# Mutating a strand-pairing minibinder against an LTD domain-containing protein

An exposed β-strand poses two chemical problems: its backbone needs hydrogen-bond partners in register, and its side chains need a complementary surface. The site studied here, on an LTD domain-containing protein from Didymodactylos carnosus, presented two such stretches. All structures and outcomes were computed, and none came from an assay.

Target sequence, possibly a single domain: MQGFLRLPTGPITIDECSPDGRFIQLANTSKDKHADLSSWYLIRKVDAQDGIIYRFPSEFTLYRGQTVRIFTRSSQNERTGNDLVNLEADSWGLGLYIITRLISDNDEERATHIQSTAYPTSR

Starting 82-residue minibinder: DDPPELPPKKGSTFTILFSSADDEDEEEVVKLIRAFIRELLKRIKNKSLRRRLRRIARNAAEGDIVDALIEIMDIIIEAINQ

Predicted starting complex, target first:
């Protein structure tokens, strides 16, 4: 069984976290406004593991209608175009309970991606 | 008999996406959260979990939205495991 709840009040979304931990994708869903993500950051918490942090460059704009992927060291050869790399992490991590947060340079949470996978008990 | 280190393919996955712009749309988010809780209450029978869901809905306008979503996810997981 799968479930999905979307609460989109702002244009910047975390619209995909790859299931293999290779990248996180952001989207600017606005058709007319660019987003200045300079010095924003992502915090990703996978189960009980230490959090993984990525800080955007000091000048970074996500233009209207664009997406951007943030890869890791192990997946950086997949980066194209304007995509980014978190060189501080080998992977975004794999797990059963995962929270990824996009936080502005004023420490305001602007997007949140919560994912949980439950497996049936044995037999 | 030995379990593989990879998870089974047939897990149940729930995803919640939240994005925020200006403060102007908080009432819409609260309405969506309350509607989602009403749907959950149709499916969840456990008295303690239902009480927690009702508390979240009651406090949604004054509480932290992300904290509410995290607790809702916790409740869904507990309900699946019962």
């Amino acid at each position: 069984m799968q479930g999905f709840l979307r609460l989109p009040t702002g244009p910047i979304t975390i619209d995909e976290c790859s299931p293999d931990g290779r990248f996180i994708q952001l989207a600017n869903t606005s058709k007319d406004k660019h987003a200045d993500l300079s010095s924003w950051y992502l915090i990703r918490k996978v189960d009980a593991q230490d959090g993984i942090i990525y800080r955007f460059p000091s000048e970074f704009t996500l233009y209207r209608g664009q997406t951007v992927r943030i890869f890791t060291r192990s997946s950086q050869n997949e980066r194209t175009g304007n995509d980014l790399v978190n060189l501080e992490a080998d992977s975004w991590g794999l797990g059963l309970y995962i929270i990824t947060r996009l936080i502005s340079d004023n420490d305001e949470e602007r997007a949140t991606h919560i994912q949980s996978t439950a497996y049936p008990t044995s037999r | 008999d030995d379990p593989p280190e990879l998870p089974p393919k047939k897990g149940s996955t729930f995803t919640i996406l939240f994005s925020s712009a200006d403060d102007e749309d908080e009432e819409e988010v609260v309405k969506l959260i309350r509607a989602f809780i009403r749907e959950l209450l149709k499916r969840i029978k456990n008295k303690s979990l239902r009480r927690r869901l009702r508390r979240i809905a009651r406090n949604a306008a004054e509480g932290d939205i992300v904290d509410a979503l995290i607790e809702i996810m916790d409740i869904i997981i507990e309900a699946i495991n019962q």

The binder's strand, residues 12–20, paired with target Met1–Gly10 on one side and target Arg110–Ala118 on the other. Its first and third helices packed against neighbouring side chains. Each trial mutated the parent sequence, meaning the best binder so far. Residues belong to the binder unless assigned to the target.

## 1. Ser19His

Ser19, near the strand's end, hydrogen-bonded to target Leu7, Thr9 and Gly10. With histidine, the binder was predicted to bind more loosely, and the mutation was dropped. No reliable complex emerged. The ring was probably too bulky to replace a small hydroxyl tucked against the target backbone.

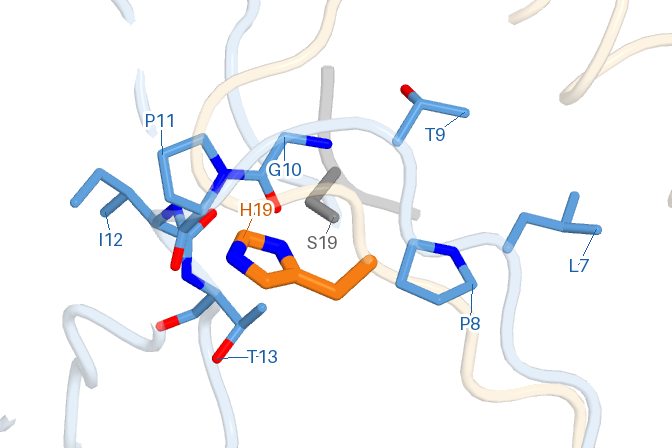
Ser19His overlaid on the earlier pose near target Leu7, Thr9 and Gly10, with the old side chain gray, the new one orange and the target blue. In every panel, a dashed line is a polar contact in that particular model; some don't hold up in repeat predictions, and the text doesn't count them.

## 2. Ile16Leu

Ile16, in mid-strand, packed against target Leu5 and paired with the backbone of target Ile114. Predicted binding was far weaker than for the parent sequence, which was retained. The variant's position was uncertain. Leucine is equally hydrophobic, so the loss may reflect shape and isoleucine's strand-favouring β-branch.

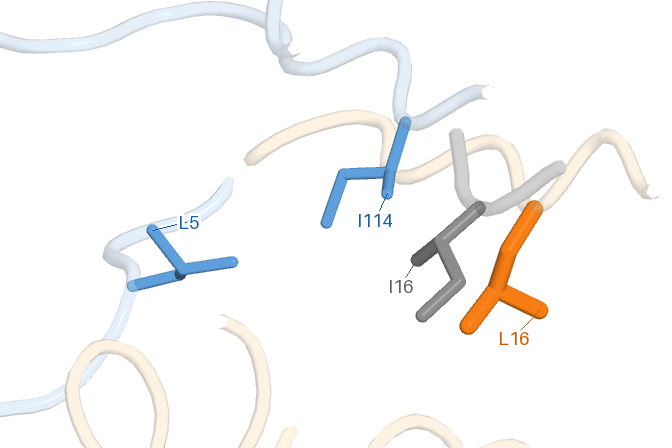
Ile16Leu beside target Leu5 and Ile114.

## 3. Lys10Tyr + Asp25Ser

Both positions lay in loops: Lys10 grazed target Tyr119 and Pro120, and Asp25 rested on target Thr9. The modelled grip became much worse, and neither mutation was kept. No dependable pose resulted, and these modest contacts did not explain so large a loss.

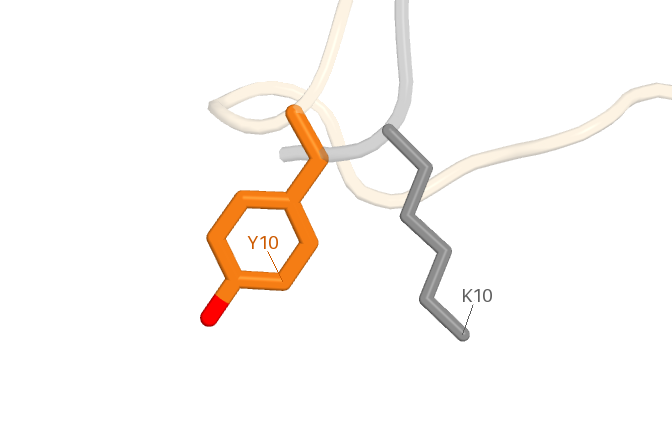
Lys10Tyr, with no target residue close enough to be drawn.

## 4. Ile16Arg + Phe18Gln + Leu69Phe

Ile16 contacted target Leu5, Phe18 in the strand contacted target Leu7 and Thr112, and Leu69 in the third helix also met target Leu7. The variant was predicted to bind far more loosely and was discarded. It could not be placed with confidence. Two polar side chains and a larger ring probably disrupted this nonpolar cluster, although their effects were inseparable.

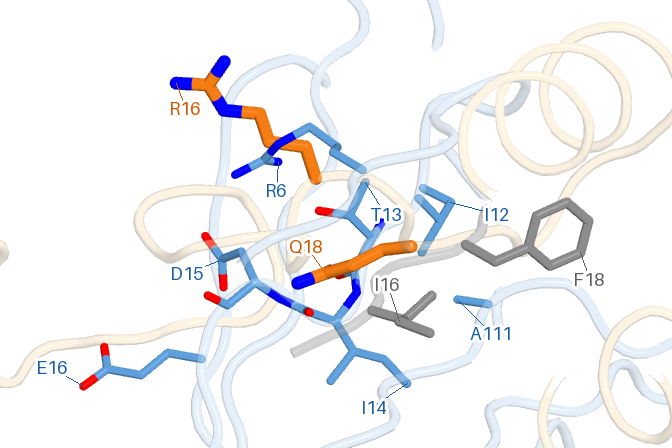
Ile16Arg and Phe18Gln overlaid on the earlier pose, with target Arg6, Ile14 and Asp15 among the residues drawn.

## 5. Phe18Tyr + Asp74Arg

Phe18 lay against target Leu7 and Thr112, while Asp74 in the third helix hydrogen-bonded to target Tyr97. Computed binding was stronger, and the variant became the parent sequence. Tyr18 preserved the ring packing and backbone pairing, whereas Arg74 only brushed target Tyr97. The aspartate's hydrogen bond thus appeared dispensable, but the contacts did not reveal the source of the gain.

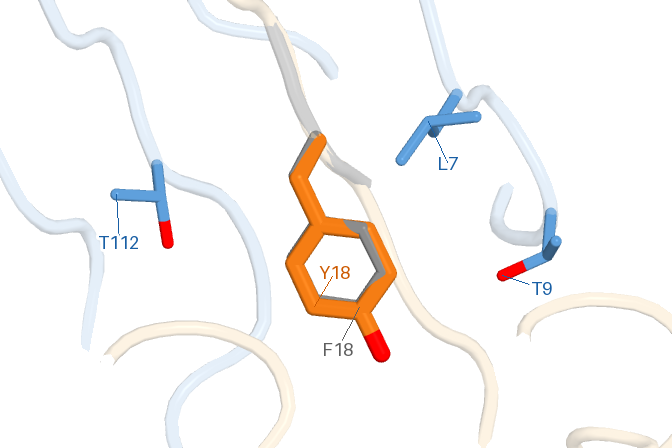
Phe18Tyr beside target Leu7, Thr9 and Thr112.

## 6. Ser12Ile + Leu69His + Ile70Glu

Ser12 paired with the backbone of target Ala118 at the strand's start. In the third helix, Leu69 and Ile70 covered target Leu7 and Ile99, respectively. The predicted grip was much worse, so all three mutations were dropped. No clear binding mode remained, plausibly because polar groups now faced two nonpolar target side chains.

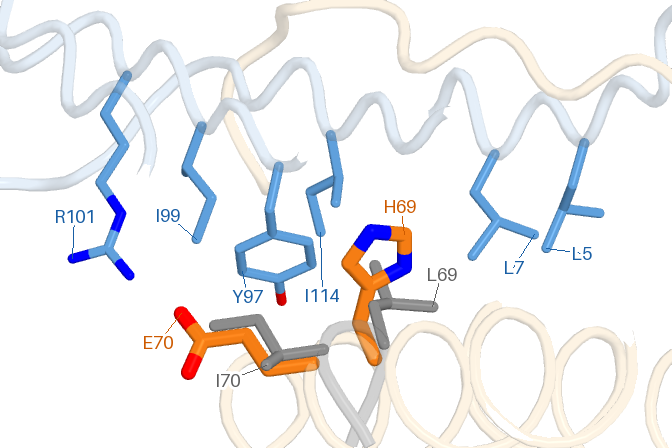
Leu69His and Ile70Glu overlaid on the earlier pose near target Leu7, Ile99 and Ile114.

## 7. Phe14Arg + Ile70Val + Met73Glu

Phe14 in the strand lay over target Gly3 and Phe4. Ile70 touched target Ile99, and Met73, a helical turn along, spanned target Ile114–Ser116. The variant was expected to bind far more loosely and was set aside. Its pose was unresolved. Placing two charges at packed positions may have been costly, though no mutation was isolated.

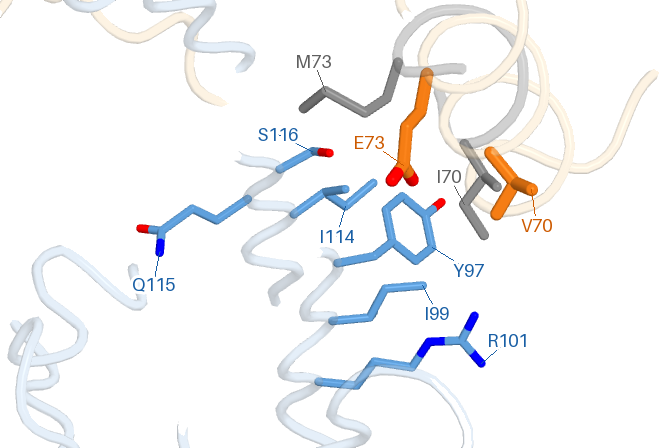
Ile70Val and Met73Glu overlaid on the earlier pose near target Ile99, Ile114 and Ser116.

## 8. Glu24Leu + Ile70Leu

Glu24, in a loop, scarcely reached target Thr9, while Ile70 packed against target Ile99. Relative to the parent sequence, predicted binding was far weaker, and the pair was dropped. The model settled on no trustworthy complex. Position 70 may be sensitive to branching, but the lost loop charge could also have mattered.

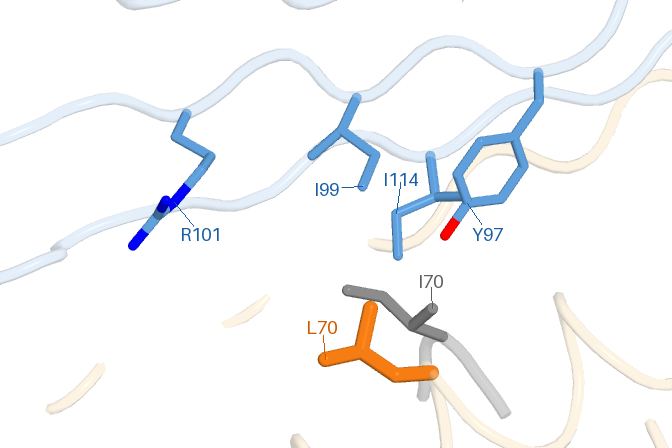
Ile70Leu among target Tyr97, Ile99, Arg101 and Ile114.

## 9. Ser19Val + Ser20Pro + Asp22Pro

Ser19 hydrogen-bonded to target Leu7, Thr9 and Gly10, and Ser20 to target Glu109 and Arg110. Asp22, in the following loop, formed a salt bridge with target Arg110. The modelled grip was much worse, and the parent sequence stood. No reliable pose was found. Valine lacks a hydroxyl and proline a backbone NH, so this end of the strand probably lost its anchoring.

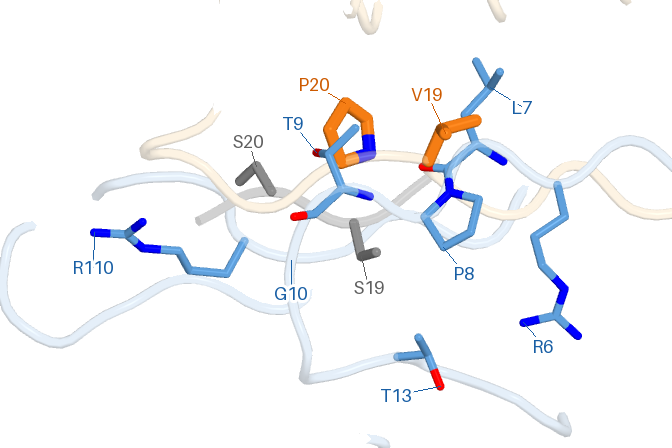
Ser19Val and Ser20Pro overlaid on the earlier pose near target Thr9, Gly10 and Arg110.

## 10. Thr15Ile

Thr15 paired with the backbones of target Gly3 and Leu5 and packed against target Phe4 and His113. The variant was predicted to bind about as tightly as the parent sequence and was not adopted. Ile15 kept these contacts and also reached target Gln115. Both residues are β-branched, suggesting that shape mattered more than the hydroxyl.

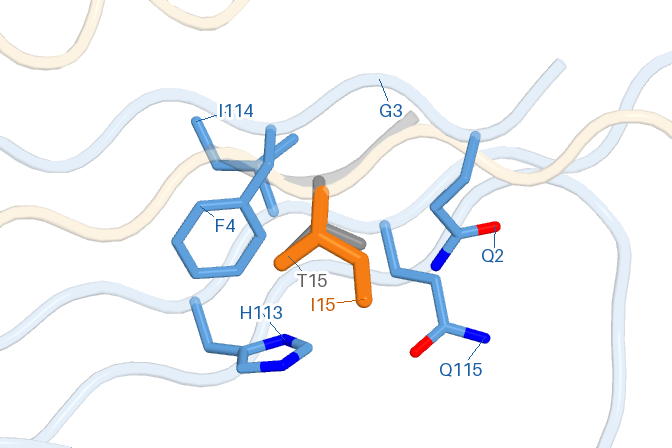
Thr15Ile beside target Phe4, His113 and Gln115.

## 11. Phe14Met + Phe36Met

Phe14 covered target Gly3 and Phe4, and Phe36 in the first helix rested on target Leu5. Computed binding was far weaker, and neither mutation was carried forward. The binder's placement was doubtful. Flexible methionines may have been unable to reproduce the packing of one or both rigid rings.

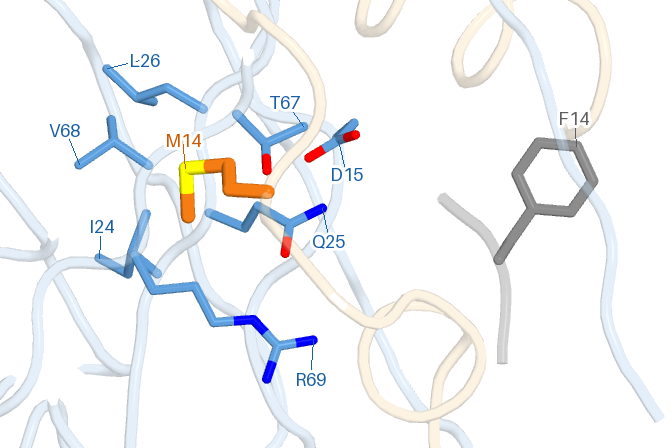
Phe14Met overlaid on the earlier pose, with target Ile24, Leu26 and Val68 among the residues drawn.

## 12. Met73Asn

Met73 extended from the third helix across target Ile114, Gln115 and Ser116. With asparagine, the predicted grip was much better, and this variant became the parent sequence. Asn73 still touched target Ile114 and now hydrogen-bonded to target Ser116. Phe14, Leu17 and Ile70 gained contacts with target Leu5, Asp15 and Ile114, respectively. The short, neutral amide probably supplied a polar partner while letting the surfaces settle closer.

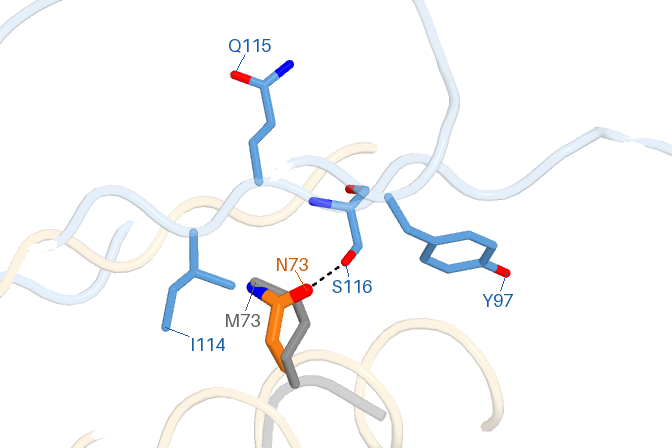
Met73Asn beside target Tyr97, Ile114, Gln115 and Ser116.

## 13. Pro3Leu + Asp22Ala

Pro3, near the N-terminus, made no lasting target contact. Asp22 bridged to target Arg110 but also lay near the like-charged target Glu108. Predicted binding was essentially unchanged, and the parent sequence was retained. Leu3 stayed clear of the target, Ala22 hardly reached either charge, and Asn73 gained a bond to the backbone of target Ile114. Losing an attraction and a repulsion together may have cancelled out.

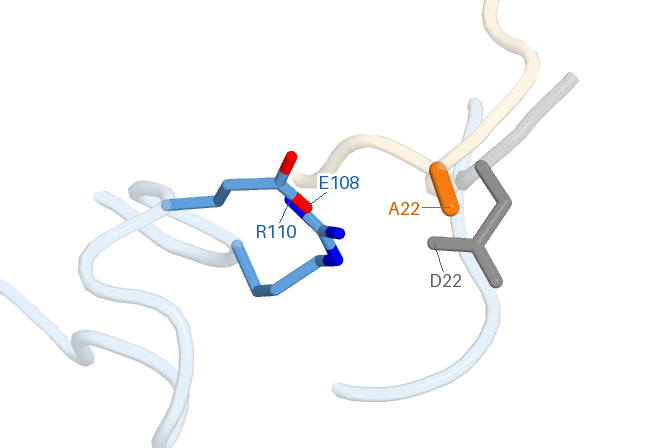
Asp22Ala near target Glu108 and Arg110.

## 14. Phe36Trp + Arg74Gly

Phe36 packed against target Leu5, and Arg74 now lay against target Tyr97. Modelled binding was far weaker than for the parent sequence, and both mutations were dropped. Trp36 still met target Leu5, but Gly74 made no steady contact. Despite new contacts at Glu24 and Val66, Phe14 lost target Phe4 and Leu17 lost target Asp15. The larger ring may have shifted the strand, or glycine may have loosened the helix.

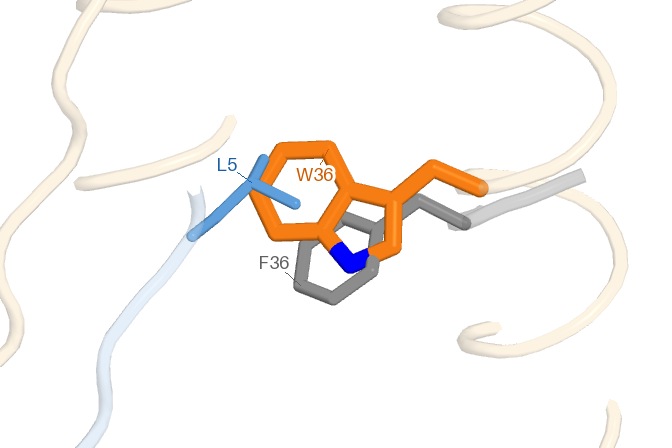
Phe36Trp beside target Leu5.

## 15. Phe36Val + Lys47Pro + Arg74Glu

Phe36 and Arg74 contacted target Leu5 and Tyr97, respectively, while Lys47 in the second helix lay away from the interface. The predicted grip was worse, and the variant was discarded. Val36 still reached target Leu5, but Glu74 lost target Tyr97, and Ile77 lost target Thr117. Gains at Val66 and Asn73 apparently did not compensate. Reduced packing or a proline-distorted helix could each have contributed.

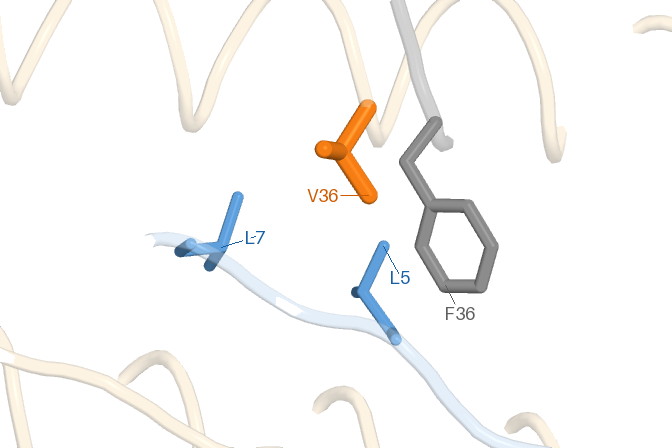
Phe36Val near target Leu5 and Leu7.

## 16. Ile70Glu

Ile70 sat against both target Ile99 and Ile114. With glutamate as the only change, the binder was predicted to bind far more loosely, so isoleucine stayed. Glu70 touched only target Ile99, and Leu17 lost target Asp15. A carboxylate probably suited this nonpolar patch poorly, which may also partly explain trial 6.

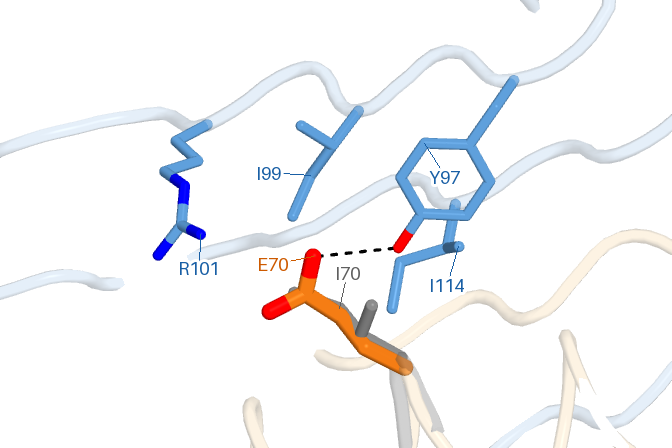
Ile70Glu among target Tyr97, Ile99, Arg101 and Ile114.

## 17. Leu17Phe + Ser20Ala + Leu32Arg

Leu17 in the strand contacted target Phe4, Arg6, Asp15 and His113. Ser20 hydrogen-bonded to the backbones of target Glu109 and Arg110, and Leu32 in the first helix touched target Leu7. Computed binding was stronger, and all three mutations entered the parent sequence.

Phe17 and Arg32 kept their predecessors' partners. Ala20 gave up the bond to target Glu109 but packed against target Arg110 and kept its backbone pairing. Thr15 and Asn73 gained hydrogen bonds to target Gln115 and Ile114, respectively, and Val66 met target Thr112. A broad ring may suit the aromatic and arginine neighbours of position 17, but no mutation could be credited alone.

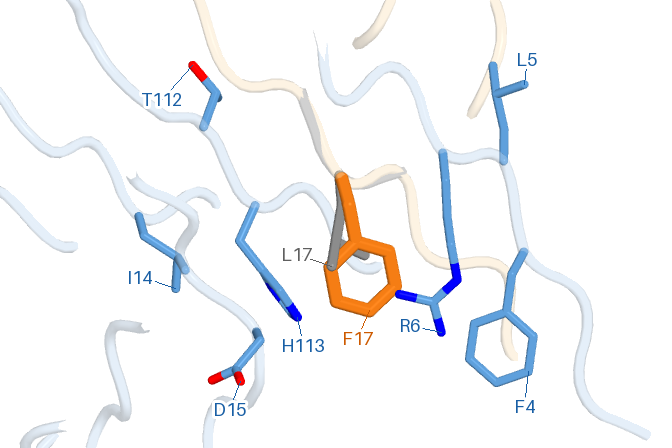
Leu17Phe among target Phe4, Arg6, Asp15 and His113.

## 18. Ala21Gly

Ala21, just beyond the strand, lightly touched target Thr9, Gly10 and Arg110. The modelled grip was about the same with glycine, which was not adopted. Gly21 formed a backbone hydrogen bond to target Thr9, and Asp25 packed there too. However, Glu24 lost its bond to target Thr9, Asp22 its salt bridge, and Thr15 its contact with target Phe4. The more flexible loop seemed merely to exchange contacts.

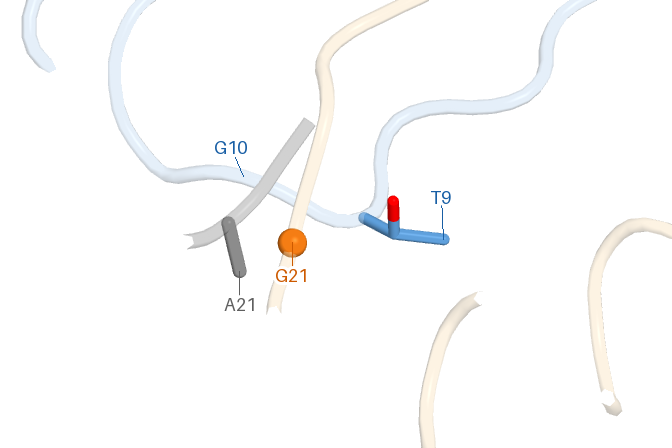
Ala21Gly beside target Thr9 and Gly10.

## 19. Tyr18His

Tyr18 packed against target Leu7 and Thr112 and paired with the latter's backbone. The histidine variant was predicted to bind far more loosely and was dropped. No dependable complex was obtained. The smaller, more polar ring probably covered target Leu7 less well than phenylalanine or tyrosine.

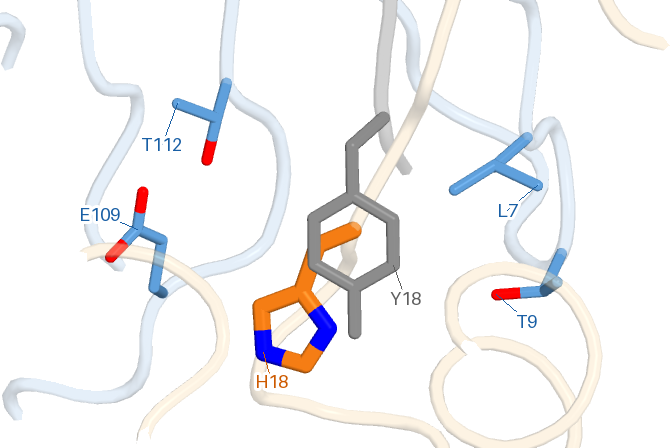
Tyr18His overlaid on the earlier pose near target Leu7, Thr9 and Thr112.

## The resulting design

The best design came from trial 17 and carried Leu17Phe + Phe18Tyr + Ser20Ala + Leu32Arg + Met73Asn + Asp74Arg. It was predicted to bind far more tightly than the starting design, through a confidently modelled interface.

Final sequence: DDPPELPPKKGSTFTIFYSAADDEDEEEVVKRIRAFIRELLKRIKNKSLRRRLRRIARNAAEGDIVDALIEINRIIIEAINQ

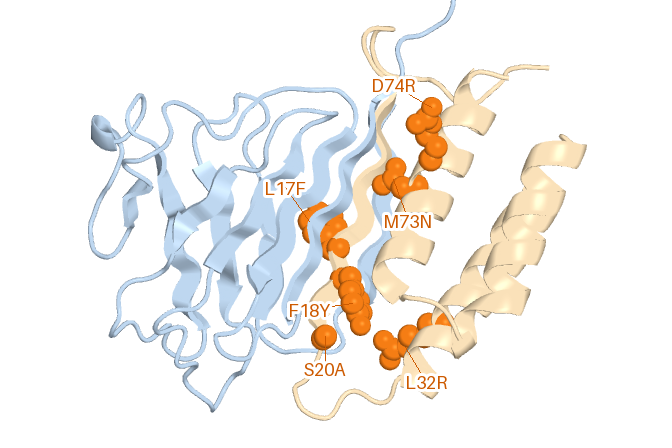
The whole final complex, with the target pale blue, the binder pale orange and side chains that differ from the start as orange spheres.

## What the target wants from a binder

The predictions favoured an unbroken strand at binder positions 12–20, paired with both target stretches. Single mutations supported isoleucine at 16 against target Leu5, a six-membered aromatic ring at 18 against target Leu7, and serine at 19 beside target Thr9 and Gly10. Position 15 accepted either β-branched residue tried. On the third helix, the predictions favoured nonpolar isoleucine at 70 against target Ile99 and Ile114, and a short, neutral amide at 73 to hydrogen-bond with target Ser116.

Phe17, Ala20, Arg32 and Arg74 were supported only in combination. The case for keeping Phe14, Phe36 and Leu69 likewise rested on combined mutations. Loop positions 21 and 22 tolerated small replacements, and the salt bridge to target Arg110 appeared optional.

The clearest changes to avoid were leucine at 16, histidine at 18 or 19, and glutamate at 70. Combinations that put proline in the strand or charges at 14, 16 or 73 were also predicted to bind much more weakly.